Researcher: The target is an F-box associated domain-containing protein from Caenorhabditis remanei.

Target sequence: MEIDCKSVVLRKNLIWDMKWNVFLQKWIAMETNQNLEYLELDHRELNVFRHRVLYGIPHEVVDEGVKRVLKIRSDATQEIRGGIDIKRIDGKTATFFEYRTTRIQFLAMSVH

Starting minibinder: DNFIYFDIGKGNKKPSSTQRKIKQVFVDKLFDYMIDTSITFKEFKQLEKVMKKAKSVKEADKKLDELVKKFKKKKQ

A model of the two together, with the target as the first chain:
């Protein structure tokens, strides 16, 4: 029996903003990818992502003073500040945040 | 086996222009499939195998479409 993936990491790709928008709308409606817990999107600034990808999607910009410990890949966790939240129809929240290492920067989404 | 990872630029060598185009076709079709339905790790590995064997952009495009069509048929 095969189970849908929980984590997806796609780096250095050219996926159009409209495709990400459709992907998230279907996730919010619980139409696809219901088991998704973590996602990495290629190197976009959070504000640009909000404007271009979350167009027409209700969301909350979380204050930078708010700290949360979110699950990332492989059951690891990371403390993040602020972020942008969307809600799935079942009440689950996905939080988008900027993830930086010394060498790379990308956006991540963690479902909690 | 619940984790999909793909980085177009990752490798020991700088990929050729053709190899980069093949990888981009793969990511586009992978993502289109994920938009239409969920994806399993097994399905990802099968798509990846087709991408790695392809010798041209046209071959990748055709064979990946055929494989996605097969996957969708199974889910109906």
């Amino acid at each position: 029996m095969e189970i849908d993936c929980k984590s997806v990491v796609l780096r250095k790709n050219l996926i159009w903003d409209m495709k990400w928008n459709v992907f998230l709308q279907k996730w919010i409606a619980m139409e696809t990818n219901q088991n998704l817990e973590y996602l990495e999107l290629d190197h976009r600034e959070l504000n640009v992502f909000r404007h271009r990808v979350l167009y027409g999607i209700p969301h909350e910009v979380v204050d930078e003073g708010v700290k949360r410990v979110l699950k990332i890949r492989s059951d690891a966790t990371q403390e993040i500040r602020g972020g942008i939240d969307i809600k799935r129809i079942d009440g689950k929240t996905a939080t988008f945040f900027e993830y930086r290492t010394t060498r790379i920067q990308f956006l991540a989404m963690s479902v909690h | 086996d619940n984790f999909i990872y793909f980085d177009i630029g990752k490798g020991n060598k700088k990929p050729s222009s053709t190899q980069r185009k093949i990888k981009q076709v793969f990511v586009d079709k992978l993502f289109d499939y994920m938009i239409d339905t969920s994806i399993t790790f097994k399905e990802f590995k099968q798509l990846e195998k087709v991408m790695k064997k392809a010798k041209s952009v046209k071959e990748a495009d055709k064979k990946l479409d055929e494989l996605v069509k097969k996957f969708k048929k199974k889910k109906q």

Modeller: All structures and binding changes here are computational predictions, not measurements.

Researcher: The first candidate combines I35->N and S38->K. What happens?

Modeller: Binder I35 lies against target K19, F23 and K26, while loop residue S38 hydrogen-bonds to target D4 and the N33 backbone. The pair is predicted to impair binding severely. N35 loses K19, and K38 reaches E2 and D4 without the serine's hydrogen bonds. Losing either hydrophobic cover or those bonds could be responsible.

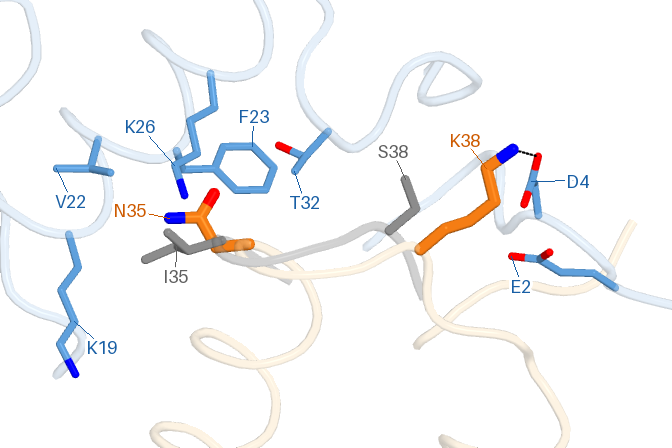
I35->N and S38->K near target D4, K19 and F23, with old side chains gray, new ones orange and target residues blue. Dashes in these pictures mark polar contacts in a single prediction; the description keeps to bonds found in a majority of the models.

Researcher: What about G9->D, in a binder loop?

Modeller: G9 only grazes target K12. Predicted binding is essentially unchanged. Aspartate rests against K12 but forms no salt bridge, so the starting design remains the incumbent.

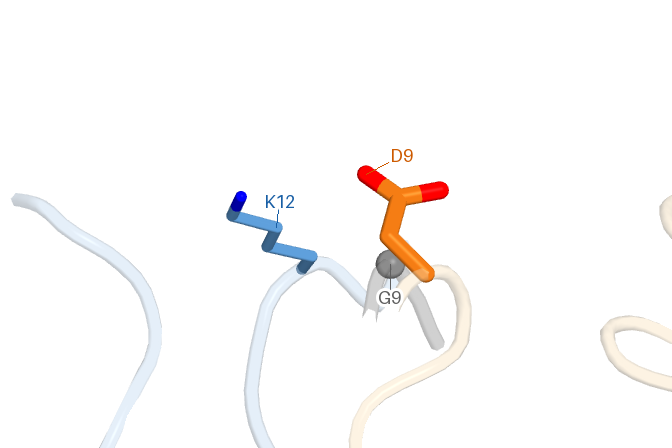
G9->D beside target K12.

Researcher: And F41->K, in the binder's second helix?

Modeller: F41 makes marginal contact with target I3 and C5. The candidate outperforms the start in silico and becomes the incumbent. K41 merely brushes C5, though binder N2 now meets C5 and S38 settles against target N33. Lysine may suit a largely exposed position better, but its own contacts don't explain the gain.

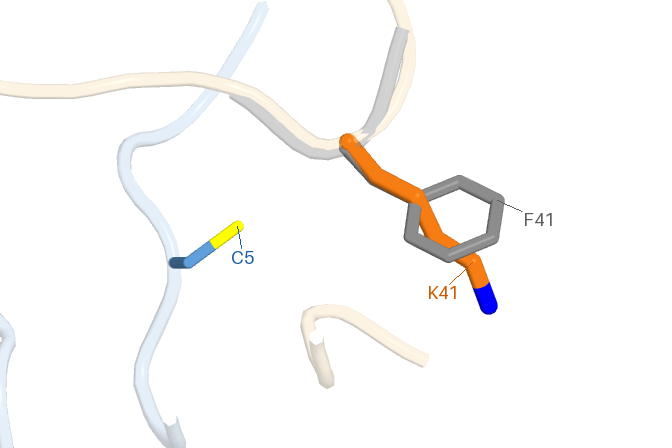
F41->K near target C5.

Researcher: How does Y5->R fare?

Modeller: Y5, on the binder's strand, lies across target V9 and R11. It comes out about level in silico and isn't kept. Arginine preserves the V9 contact while bringing positive charge near R11, so the aromatic ring seems dispensable.

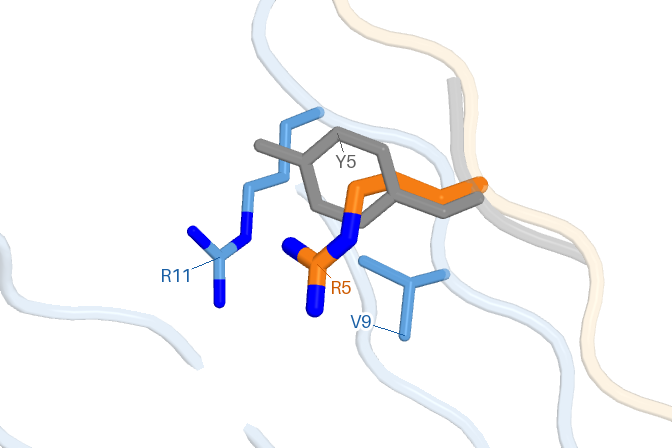
Y5->R with target V9 and R11.

Researcher: Suppose I8->V and F31->R come together.

Modeller: Loop residue I8 touches target K12 and N13 and shares a backbone hydrogen bond with R11. F31, in the first helix, nestles among target I15, K19, W20 and F23. This is a better predicted binder, and both mutations enter the incumbent. V8 keeps only K12. R31 hydrogen-bonds to target N13 and the L14 backbone while contacting I15 and L41. Binder Q24 and D28 also gain bonds to that loop's backbone. Arginine's long stem and polar tip plausibly suit this mixed surface, though the pair can't assign credit.

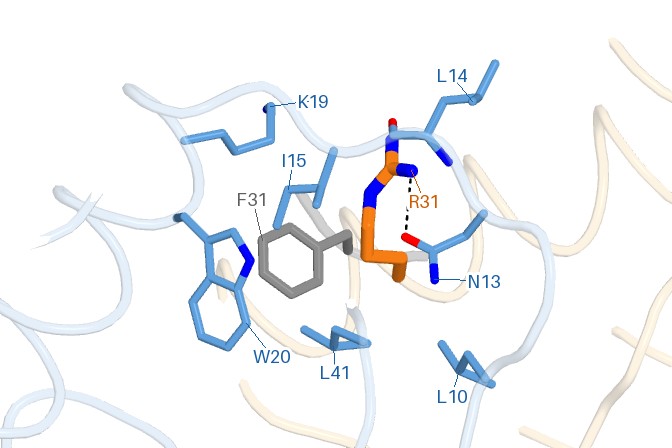
F31->R among target N13, L14, I15, W20 and L41.

Researcher: Then what does R31->Q do alone?

Modeller: It replaces the arginine spanning target N13, L14, I15 and L41, and is predicted to bind far more weakly. Glutamine retains N13 and I15 but misses L14 and L41, and the bonds from binder Q24 and D28 disappear. Polarity alone seems insufficient without arginine's reach or charge.

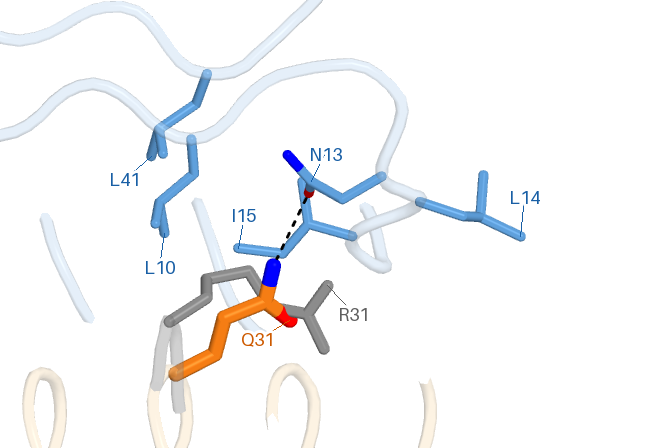
R31->Q with target N13, L14, I15 and L41.

Researcher: What about D28->P in the same helix?

Modeller: Binder D28 hydrogen-bonds to the backbone of target L14. The mutation is predicted to destabilize the complex greatly. Proline touches I15 but cannot make that bond, and binder V27 and L30 leave target L10. Lacking a backbone NH, it may also distort the helix.

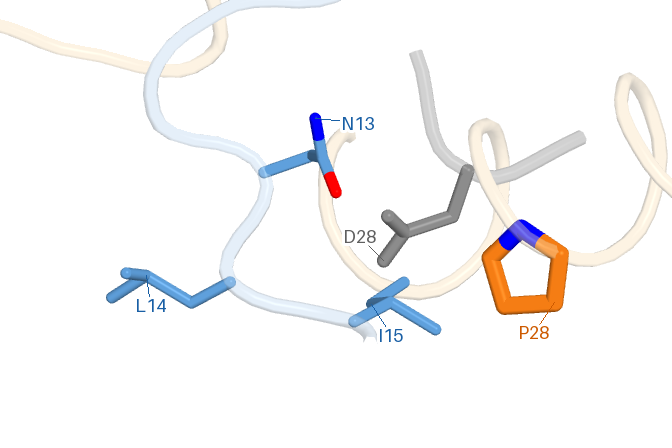
D28->P near target N13, L14 and I15.

Researcher: And I4->V with R31->F?

Modeller: Strand residue I4 contacts target C5 and pairs through its backbone with S7 and V9, while R31 holds N13 and L14. The candidate underperforms the incumbent in silico. V4 keeps the pairing, and F31 returns to target I15, K19, W20 and F23. That aromatic packing probably doesn't repay arginine's lost hydrogen bonds, although valine may contribute.

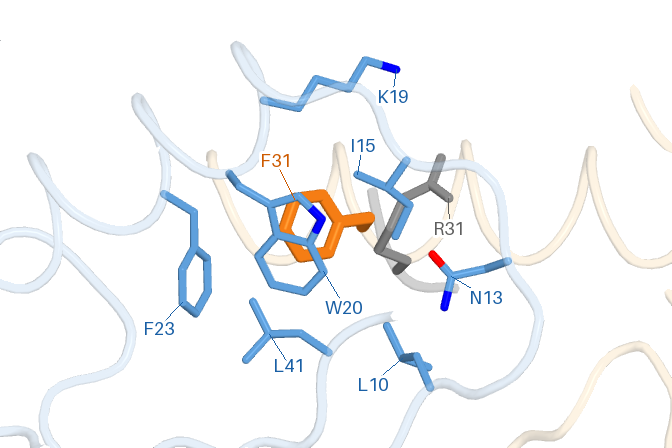
R31->F among target N13, I15, K19, W20 and F23.

Researcher: How about S38->W?

Modeller: Binder S38 hydrogen-bonds to target D4 and sits against N33. Tryptophan makes a far poorer predicted binder, with no reliable placement from which to read contacts. Together with the earlier lysine candidate, this suggests the site prefers something small and polar.

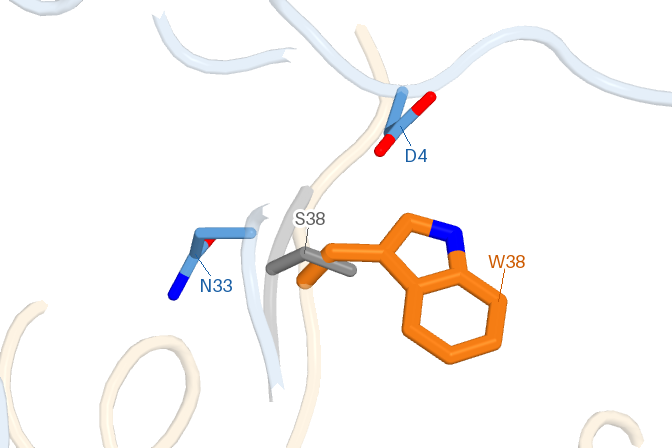
S38->W beside target D4 and N33.

Researcher: What if I4->F accompanies R31->A?

Modeller: I4 sits against target C5, and R31 bridges N13, L14, I15 and L41. Predicted binding is badly impaired. F4 preserves the strand pairing and adds target V8, whereas A31 retains only I15. Losing arginine is the likelier cause, given the glutamine result, but phenylalanine's effect isn't isolated.

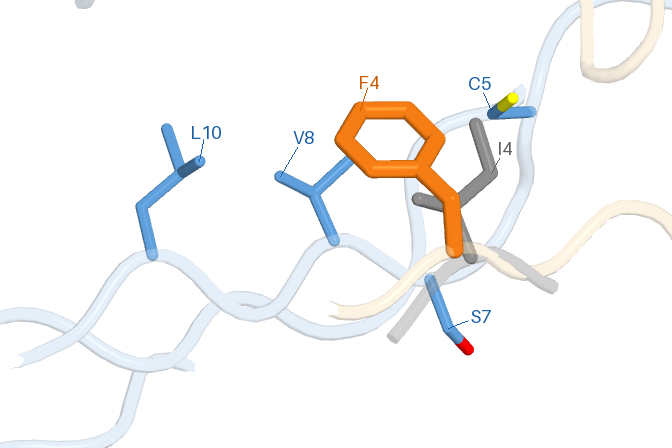
I4->F with target C5, S7, V8 and L10.

Researcher: Next is T37->L with T40->F.

Modeller: Binder T37, in the first helix, skims target T32 and N33, and loop residue T40 contacts E2 and I3. The candidate underperforms heavily in silico, and its position on the target is uncertain. Larger hydrophobic side chains may crowd this mostly polar region, but either mutation could be responsible.

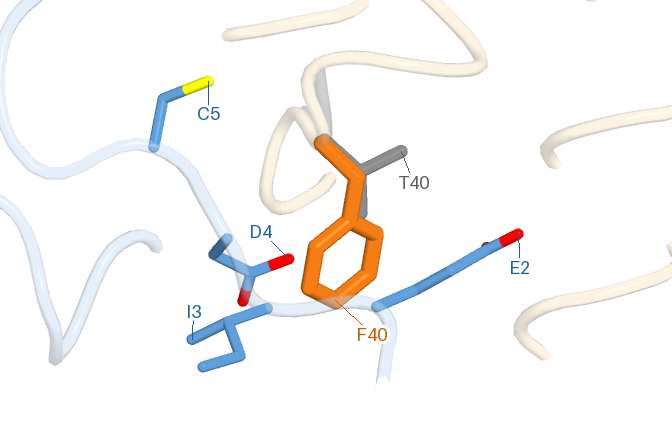
T40->F laid onto the incumbent's pose, near target E2, I3 and D4.

Researcher: What does D28->F give?

Modeller: It removes the aspartate bonded to target L14's backbone, and the complex is predicted to be much less stable. The ring leans on L14 without hydrogen bonding, binder V27 and L30 lose target L10, and binder R31 ends up near the like-charged target K19. As with proline, a nonpolar replacement seems to unsettle the helix's fit.

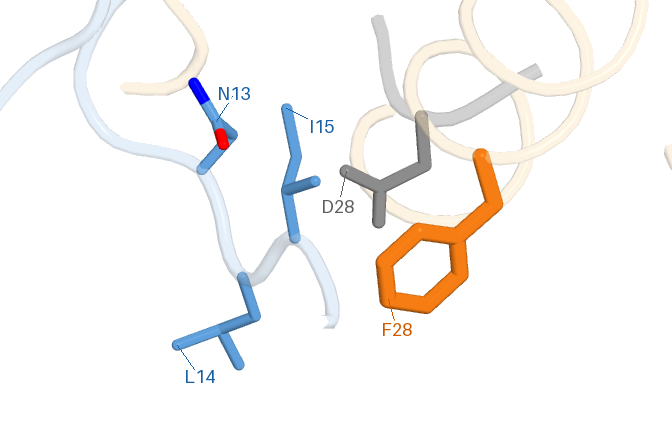
D28->F near target N13, L14 and I15.

Researcher: And its neighbor, V27->A?

Modeller: Binder V27 touches target L10 and N13. Predicted binding hardly shifts, and the incumbent stays. Alanine is almost out of contact, but binder R31 picks up L10, perhaps compensating. The Q24 and D28 hydrogen bonds vanish here too, so their loss alone can't explain the large drops elsewhere.

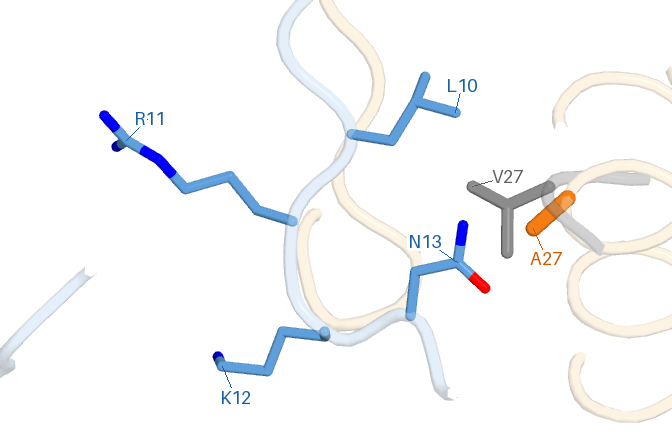
V27->A near target L10 and N13.

Researcher: How do F3->Q and R31->A fare together?

Modeller: Strand residue F3 rests on target S7, while R31 grips the N13 to I15 stretch and L41. The pair is predicted to bind much more weakly. Q3 still touches S7, but A31 again keeps only I15. This points toward the missing arginine without clearing the glutamine.

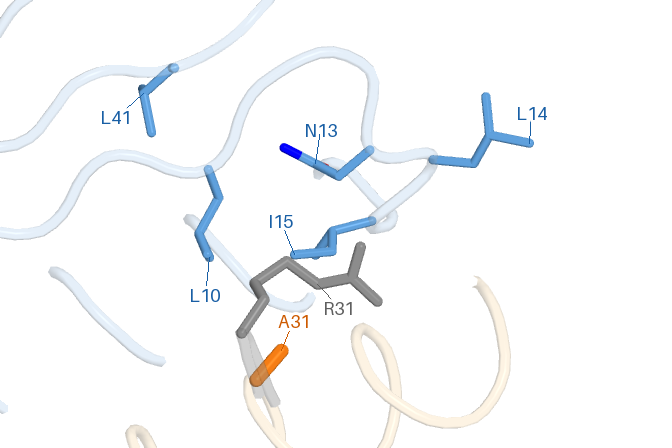
R31->A with target N13, L14, I15 and L41.

Researcher: What about I4->E with F6->L?

Modeller: Both lie on the binder's strand. I4 touches target C5 and pairs with S7 and V9, and F6 pairs with V9 and R11. The result is a much poorer predicted binder, without a trustworthy bound arrangement. Backbone bonds don't require a particular side chain, but a charge in nonpolar surroundings or the lost ring could undermine the strand.

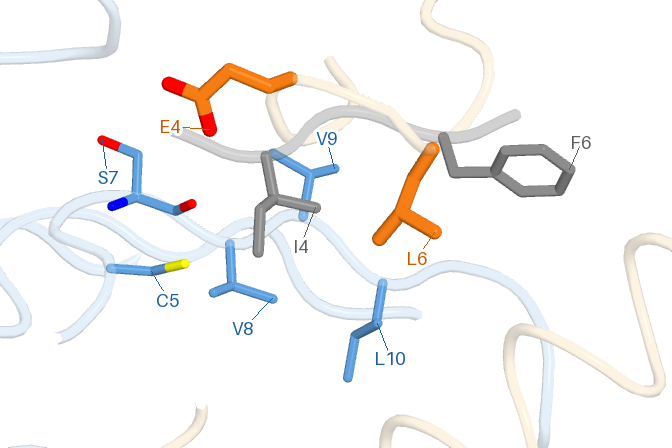
I4->E and F6->L along target C5, S7, V8, V9 and L10.

Researcher: And G9->E?

Modeller: Binder G9 is just within reach of target K12. In silico the candidate roughly ties the incumbent and isn't adopted. Like aspartate, glutamate contacts K12 without a salt bridge, so an acid here appears to add little.

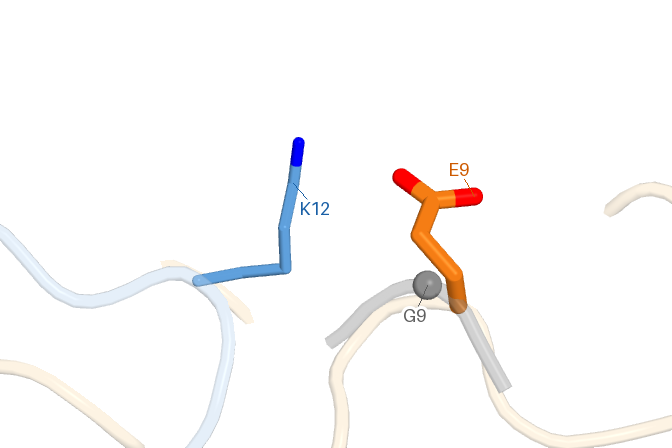
G9->E beside target K12.

Researcher: What happens with D7->K?

Modeller: D7, on the binder's strand, lies against target R11. The charge reversal is predicted to impair binding sharply. Lysine still touches R11, but binder V8 loses target K12 and D28 loses its bond to L14. Repulsion from R11 and K12 is plausible, though arginine is tolerated at position 5, so any such effect is local.

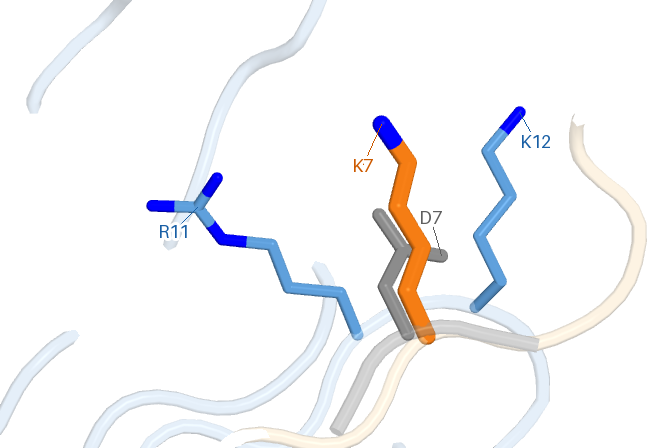
D7->K with target R11 and K12.

Researcher: Which design is best overall?

Modeller: The one carrying I8->V, F31->R and F41->K. It is predicted to bind far more tightly than the start, with a confidently modelled interface.

Final sequence: DNFIYFDVGKGNKKPSSTQRKIKQVFVDKLRDYMIDTSITKKEFKQLEKVMKKAKSVKEADKKLDELVKKFKKKKQ

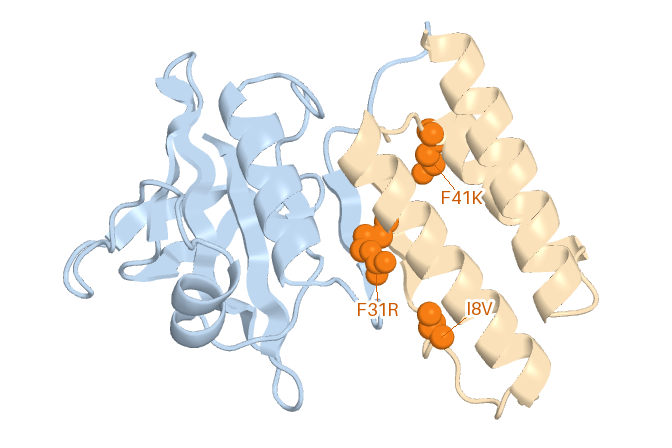
The final complex, with the target pale blue, the binder pale orange and the changed side chains as orange spheres.

Researcher: So what does this target want from a binder?

Modeller: The predictions favor a strand whose positions 4 and 6 pair with target S7, V9 and R11, with hydrophobic side chains there and aspartate rather than lysine at 7. On the first helix, they favor arginine at 31, reaching target N13, L14, I15 and L41, and aspartate at 28. Small, polar S38 suits target D4, and lysine beats phenylalanine at 41. Binder D32 and K42 supply salt bridges to target K19 and E2, though neither is varied.

Positions 5, 9 and 27 tolerate the changes tried. The predictions argue against shortening R31, proline or phenylalanine at 28, and bulk at 38. Keeping I35 hydrophobic against target F23 and retaining threonine at 37 and 40 also looks prudent, though that evidence comes only from paired mutations.